Scientist: The target is the protein archease from Thermodesulfobacteriota: MKRYEFIKHTADIGIKVYGKDKKSLFLNAAYAFFALITDLKTVTPKKEIKLEVKGQDLEDLFFNWLDELLFLFDTKGFVGCEITIEKLEQKKILAKIKGENFNPQKHPLNACIKAVTYHNFKVNHIDDRFQAQVIFDI

The starting nanobody, numbered sequentially, is: QVQLVESGGGLVQAGGSLRLSCAASGSVSSIQTTGWYRQAPGKERELVAAITSRKGRTYYADSVKGRFTISRDNAKNTVYLQMNSLKPEDTAVYYCAASVIPGIIGYWGQGTQVTVSS

Folding the sequences together gives this model.
């Protein structure tokens, strides 16, 4: 099963994410996000960050999940390479991410993401599987 | 080009307060994140607090949570660090830094000394 794929249109960059369940959808989204920013093969799991993200429903939680990952990159330069979803509830996700701070001499910068957007934002539950689409502002 | 000018450092007794200011000029609309870093003698520079331009979200190092507050005045293009309940361990040169490319610091101020006496 494909985990994710990149969306590249004229001015838009984004991801399509697939999961057999909600947990794998969020897991694959996090991998897709960091893979969009840099080459994951260059990232070493030197440090660990634990995070809790909340939302009002599945779609809001998924949006806030990606927005939190962007926030970690924006403020700390953190790029993840090993993600563990410890708990996923209706309105909350608890996760552990191993990675390191972005280093331009080590890590290529593949995309400059300014925001997670609601443009063409979708989270679908079809045939007991999940898929999502997110467009980023660059 | 972005220029950053810090002010507000000085000598203060433990338990006291200081407010640092970082005034930005030039291409300020390109700034994605502004942060305060500090460097004590013989130590590496460490991130203390940061604020994002787009949504105003804040980050704090564990050592300063609950004591320091970062804020932004968009009309003055100025970021503040309010430092309360200061400890001798907070003694350092404090630097303002700005990134234009997320995750990469592009600009630094000259630094301002903060000294906390016991």
């Amino acid at each position: 099963m494909k985990r994710y794929e990149f969306i590249k249109h004229t001015a838009d960059i984004g991801i399509k994410v697939y999961g057999k369940d909600k947990k794998s959808l969020f897991l694959n989204a996090a991998y897709a996000f960091f893979a969009l920013i840099t080459d994951l093969k260059t990232v070493t799991p030197k440090k660990e960050i634990k995070l809790e993200v909340k939302g009002q429903d599945l779609e809001d939680l998924f949006f806030n999940w990606l927005d939190e990952l962007l926030f970690l990159f924006d403020t700390k330069g953190f790029v993840g390479c090993e993600i563990t979803i410890e708990k996923l509830e209706q309105k909350k996700i608890l996760a552990k991410i191993k990675g390191e701070n972005f280093n331009p001499q080590k890590h290529p910068l593949n995309a400059c993401i300014k925001a997670v957007t609601y443009h063409n934002f979708k989270v679908n539950h079809i045939d007991d599987r999940f898929q999502a689409q997110v467009i980023f502002d660059i | 080009q972005v220029q950053l000018v810090e002010s507000g450092g000085g000598l203060v007794q433990a338990g006291g307060s200081l407010r640092l200011s970082c005034a930005a000029s030039g291409s300020v609309s390109s700034i994605q994140t502004t942060g305060w870093y500090r460097q004590a003698p013989g130590k590496e520079r460490e991130l203390v607090a940061a604020i994002t331009s787009r949504k105003g979200r804040t980050y704090y190092a564990d050592s300063v949570k609950g004591r320091f507050t970062i804020s932004r005045d968009n009309a003055k293009n100025t970021v503040y660090l309010q430092m309360n309940s200061l400890k001798p361990e907070d003694t350092a040169v404090y630097y303002c830094a700005a990134s234009v490319i997320p995750g990469i610091i592009g600009y630094w101020g000259q630094g301002t000394q903060v000294t906390v006496s016991s």

All structures and outcomes here are computed predictions, not measurements.

What does serine in place of the binder's Thr52, in CDR2, do?

Colleague: Predicted affinity falls sharply. Thr52 rests against the target's Phe71, and the serine variant has no reliable pose. The missing methyl group may matter in this setting.

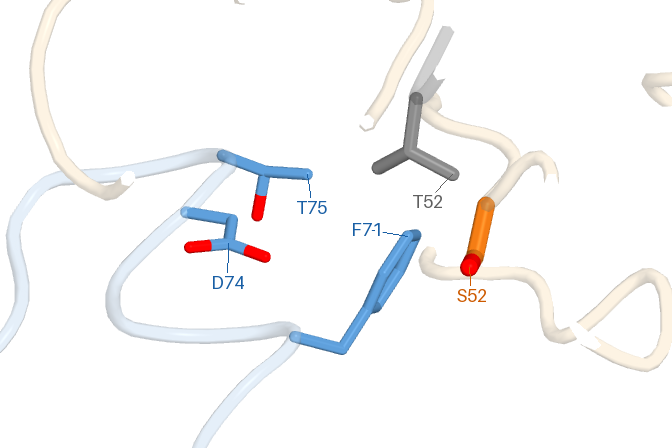
Serine (orange) in place of Thr52 (gray), with target Phe71, Asp74 and Thr75 (blue). Throughout, dashed lines are the polar contacts of just the one model drawn; the description keeps to bonds found in a majority of the models.

Scientist: And valine in place of Ile104, in CDR3?

Colleague: The modelled interaction gets stronger. Valine keeps isoleucine's contact with target Phe102 and adds target Pro104, so the shorter side chain may fit this nonpolar patch better. This becomes the running best.

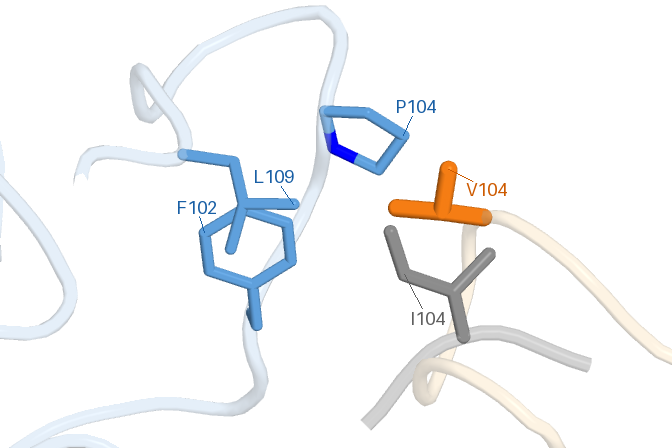
Valine in place of Ile104, with target Phe102 and Pro104.

Scientist: What about serine in place of Thr52 on that background?

Colleague: It is again expected to hurt badly. Threonine still meets target Phe71, while the variant cannot be placed with confidence. Val104 does not rescue it.

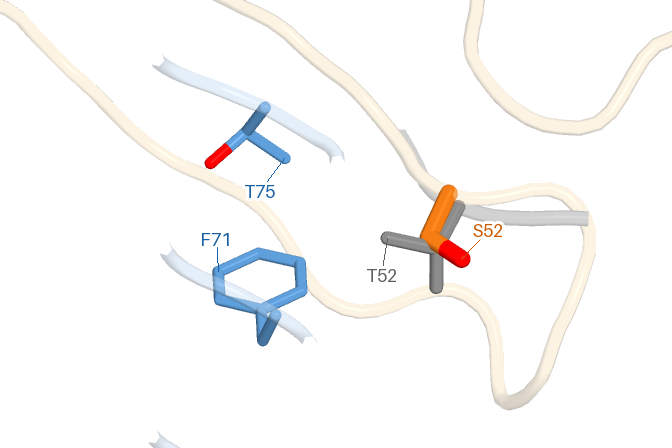
Serine in place of Thr52, with target Phe71 and Thr75.

Scientist: Arginine in place of Lys55, in CDR2?

Colleague: Predicted affinity rises, and the edit is kept. Arginine preserves the salt bridge to target Asp67 and also packs against it, perhaps thanks to its broader charged group. The binder's Gln32 gains hydrogen bonds to the target's Asp74 and Lys114 backbone.

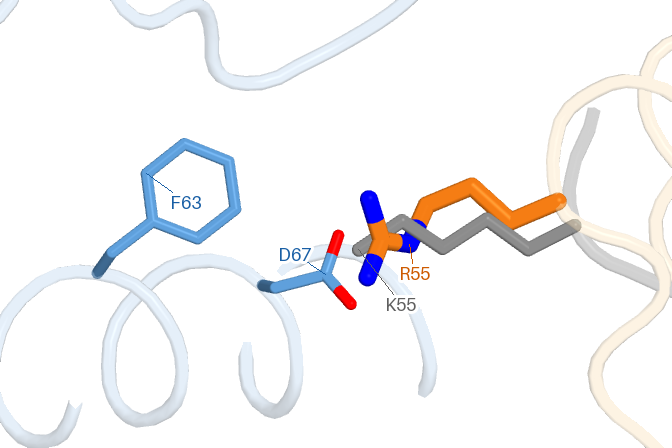
Arginine in place of Lys55, with target Phe63 and Asp67.

Scientist: How about histidine in place of Thr52, lysine in place of Arg54, glutamine in place of Ile101 and isoleucine in place of Pro102?

Colleague: The modelled interaction gets much weaker, with no dependable pose. Arg54 had a salt bridge to target Asp137. Thr52 met target Phe71, Ile101 target Leu109 and Cys112, and Pro102 target Phe73 and Asp74. No single edit can be blamed.

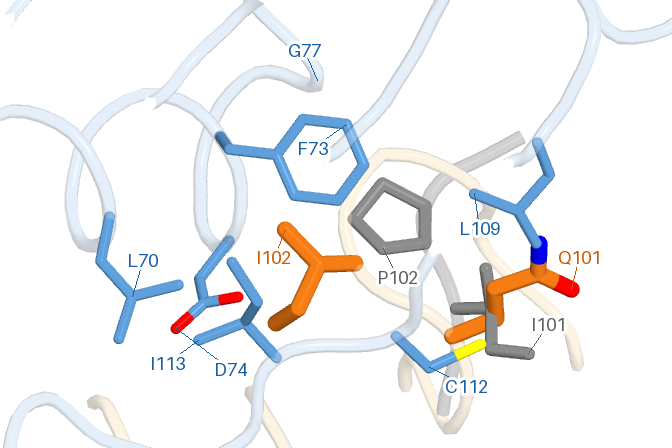
Isoleucine in place of Pro102 and glutamine in place of Ile101, overlaid on the earlier pose, with target Phe73, Asp74, Leu109 and Cys112.

Scientist: Within CDR2, serine in place of both Thr52 and Gly56, glycine in place of Thr58 and tryptophan in place of Tyr59?

Colleague: Together they are expected to help, giving a new running best. The pose shifts. The larger Trp59 ring covers target Thr75 as well as Phe71 and Lys76, and residue 52 moves from target Phe71 to Asp74. Residue 56 still lacks a steady contact, and 58 only grazes Phe71.

Elsewhere, Arg55 gains target Phe71 and Ile101 gains target Phe102, while Gln32 loses contacts and Arg54 its salt bridge. The credit belongs to the combination.

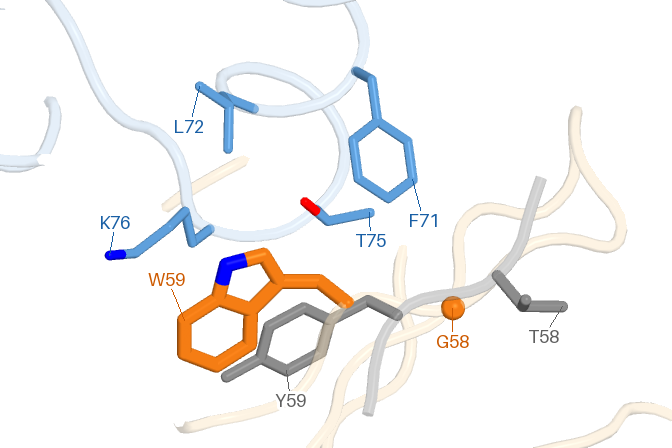
Tryptophan in place of Tyr59 and glycine in place of Thr58, with target Phe71, Thr75 and Lys76.

Scientist: Valine in place of Ser52, lysine in place of Arg54, tryptophan in place of Gly58 and leucine in place of Pro102?

Colleague: Predicted affinity drops steeply, and no trustworthy pose emerges. Ser52 touched target Asp74, Arg54 target Lys114, and Pro102 target Phe73 and Asp74. Added bulk may disturb the loops, but the edits cannot be separated.

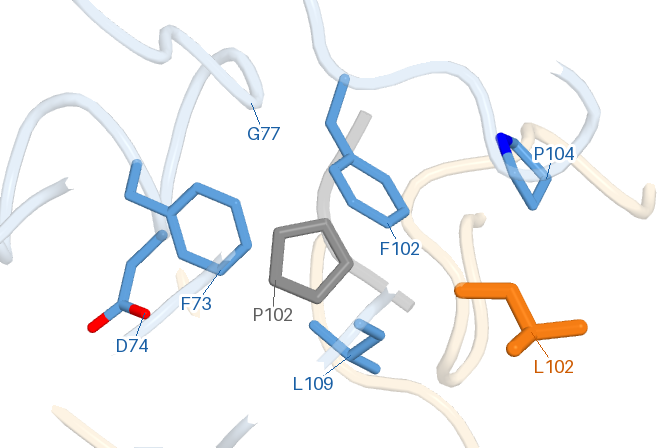
Leucine in place of Pro102, overlaid on the earlier pose, with target Phe73 and Asp74.

Scientist: What does threonine in place of Gly58 do alone?

Colleague: It greatly weakens the modelled interaction, leaving the pose uncertain. Glycine hardly reaches target Phe71, so its value may lie in the backbone shapes it allows. Both earlier variants pairing Ser52 with Thr58 also lacked a reliable pose, suggesting these positions are coupled.

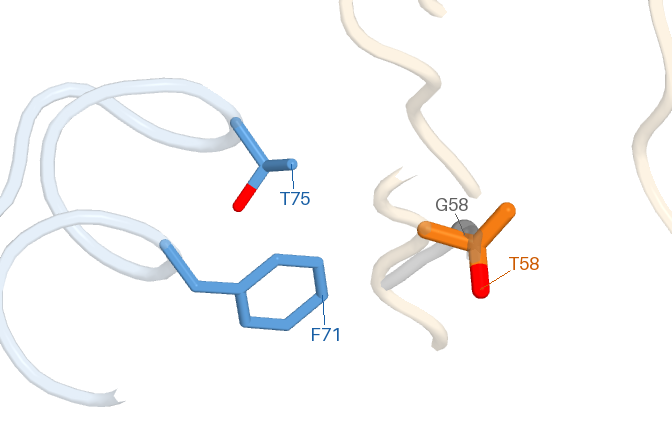
Threonine in place of Gly58, overlaid on the earlier pose, with target Phe71 and Thr75.

Scientist: Isoleucine in place of CDR1's Thr33, glycine in place of Ser52, phenylalanine in place of Trp59 and glutamate in place of Val104?

Colleague: That set is expected to hurt severely, and yields no convincing pose. All four replaced residues made contacts, including Thr33's hydrogen bond to the target's Asp74 backbone. A smaller ring at 59 or a charge beside target Pro104 could contribute.

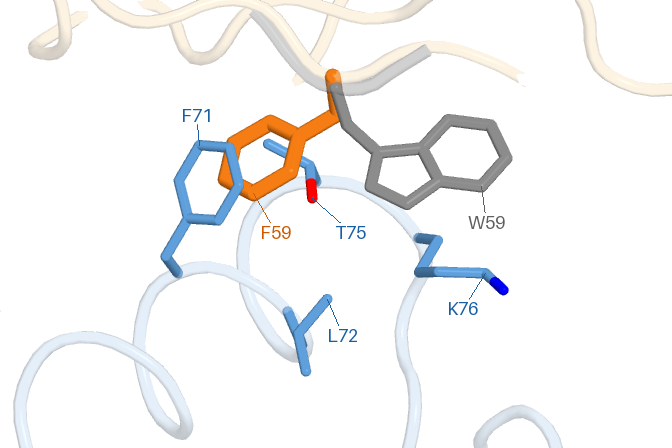
Phenylalanine in place of Trp59, overlaid on the earlier pose, with target Phe71, Thr75 and Lys76.

Scientist: Leucine in place of Gly103, in CDR3?

Colleague: Predicted affinity falls a long way. Leucine presses against target Lys76, Gly77 and Phe102, which glycine only brushed. However, Thr33 loses target Thr75 and Ile101 loses target Phe102, so the bulk may displace more useful contacts.

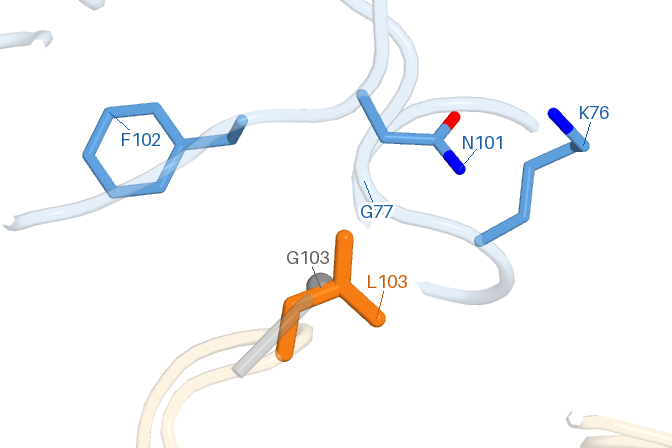
Leucine in place of Gly103, with target Lys76, Gly77 and Phe102.

Scientist: And glutamine in place of Gly58?

Colleague: The modelled interaction gets far weaker, without a settled pose. Glycine's faint contact with target Phe71 doesn't explain this. As with threonine, a side chain may interfere with the loop's shape.

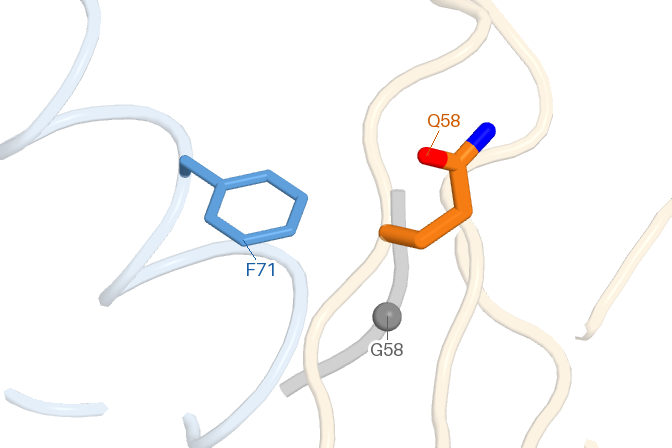
Glutamine in place of Gly58, with target Phe71.

Scientist: Glutamate in place of Arg57, in CDR2?

Colleague: This edit is expected to hurt greatly. Arginine formed a salt bridge with target Glu68 and lay against Phe71. Glutamate loses the bridge and scarcely reaches the ring, probably repelled by the like charge.

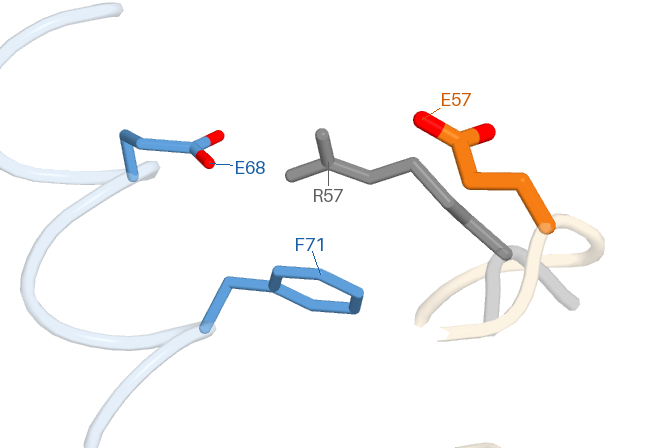
Glutamate in place of Arg57, with target Glu68 and Phe71.

Scientist: Threonine in place of Ser52, glycine in place of Arg55, tyrosine in place of Trp59 and isoleucine in place of Val104?

Colleague: Predicted affinity falls heavily. Positions 52, 59 and 104 keep their partners, and tyrosine even adds a hydrogen bond to target Lys76. Gly55, though, gives up target Asp67 and Phe71. That is a plausible cause, but this trial doesn't isolate it.

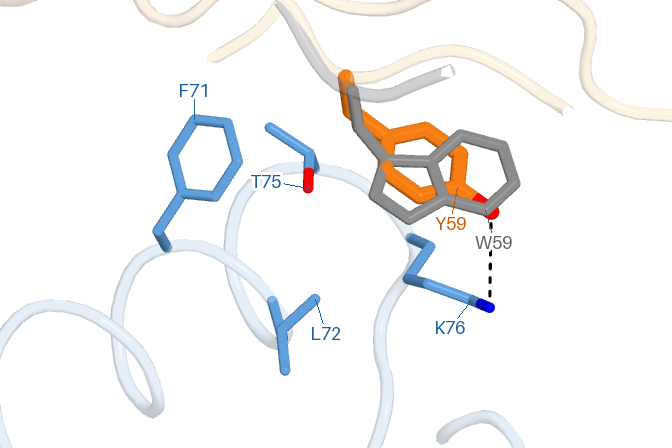
Tyrosine in place of Trp59, with target Phe71, Thr75 and Lys76.

Scientist: Isoleucine in place of both Gln32 and Arg54, with threonine in place of both Ser52 and Gly58?

Colleague: The result is a much weaker modelled interaction. Ile32 gains target Asp74, Ile54 keeps target Lys114, and Thr52 returns to target Phe71. Meanwhile Arg55, Trp59 and Pro102 lose target Phe71, Thr75 and Asp74 respectively, which may outweigh the gains.

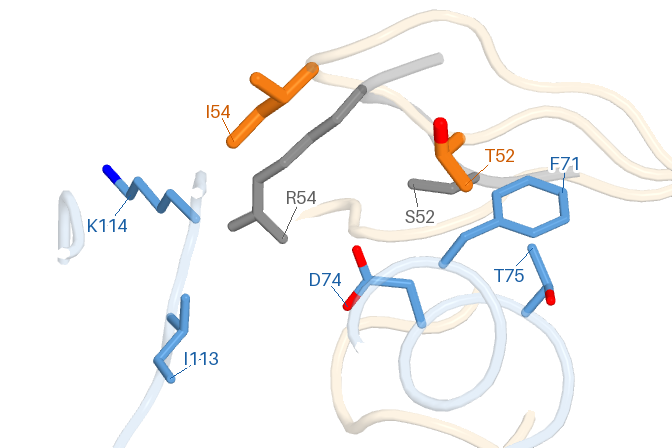
Threonine in place of Ser52 and isoleucine in place of Arg54, with target Phe71, Asp74 and Lys114.

Scientist: Isoleucine in place of Arg57, asparagine in place of Gly103, and leucine in place of both Ile101 and Val104?

Colleague: Predicted affinity plunges, and the binder cannot be reliably positioned. The edits remove the charge paired with target Glu68 and reshape the residues facing target Phe102 and Pro104. Single edits at 57 and 103 were already costly, so both are suspects.

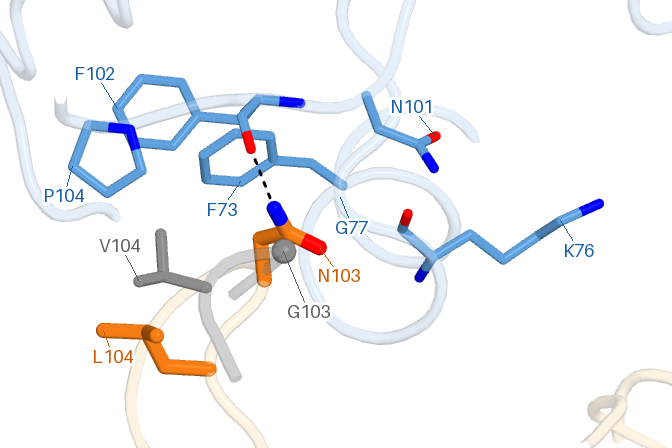
Asparagine in place of Gly103 and leucine in place of Val104, overlaid on the earlier pose, with target Gly77, Phe102 and Pro104.

Scientist: Alanine in place of Pro102?

Colleague: The modelled interaction gets weaker. Alanine keeps target Phe73 but loses Asp74, and Ile101 leaves target Phe102. Proline's rigid ring may hold CDR3 in position.

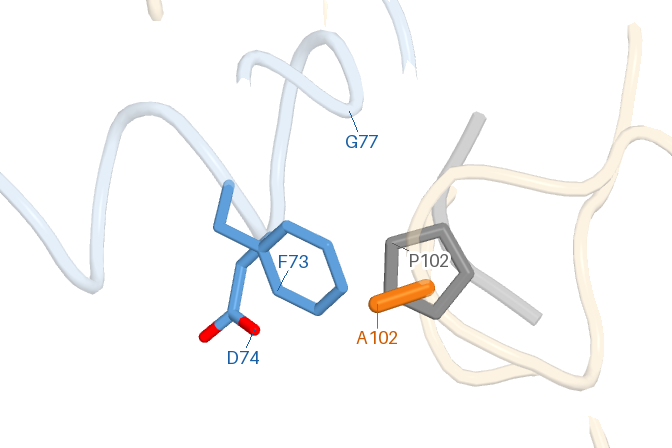
Alanine in place of Pro102, with target Phe73 and Asp74.

Scientist: And tyrosine in place of Pro102?

Colleague: That is also expected to hurt. The same contacts disappear as with alanine, suggesting that proline's shape matters more than side-chain size.

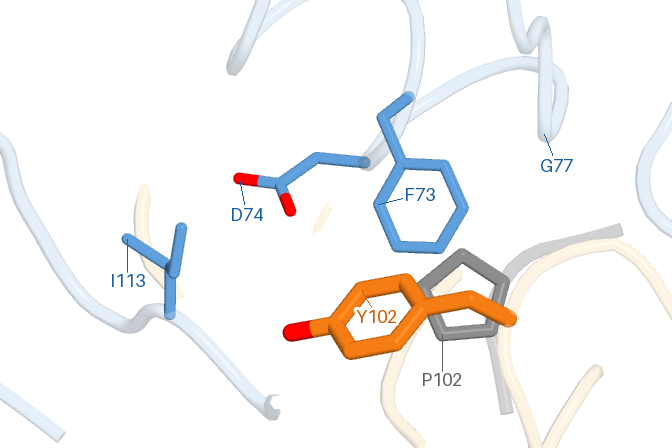
Tyrosine in place of Pro102, with target Phe73 and Asp74.

Scientist: Which design is best overall?

Colleague: The one carrying Ser52, Arg55, Ser56, Gly58, Trp59 and Val104: QVQLVESGGGLVQAGGSLRLSCAASGSVSSIQTTGWYRQAPGKERELVAAISSRRSRGWYADSVKGRFTISRDNAKNTVYLQMNSLKPEDTAVYYCAASVIPGVIGYWGQGTQVTVSS

Its predicted affinity is far above the starting design's, with moderate confidence in the modelled interface.

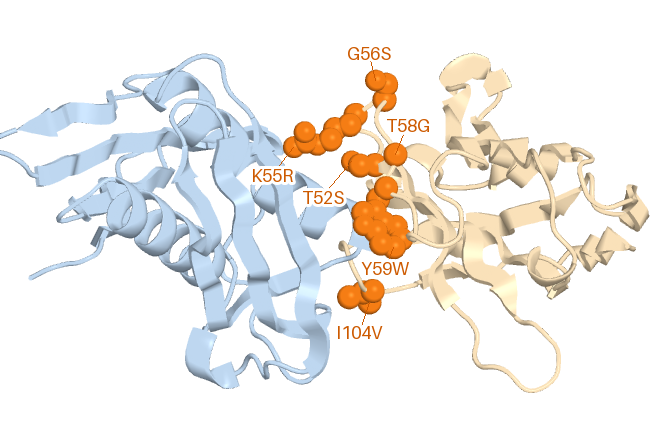
The final complex, with the target pale blue, the binder pale orange and side chains that differ from the start as orange spheres.

Scientist: What does this target want from a binder?

Colleague: The predictions favor arginines at 55 and 57, pairing with Asp67 and Glu68 on the target's helix while leaning on its Phe71. They favor a large aromatic at 59 across target Phe71, Thr75 and Lys76, in combination with Ser52 and Gly58. Thr33 hydrogen-bonds to the target's Asp74 backbone and Arg54 meets target Lys114, though neither is tested alone.

In CDR3, they favor compact nonpolar contacts: Ile101 on target Phe102, Pro102 on target Phe73 and Asp74, and Val104 on target Pro104. They disfavor a negative charge at 57, bulk at 103, replacing Pro102 and, with Ser52 present, a side chain at 58.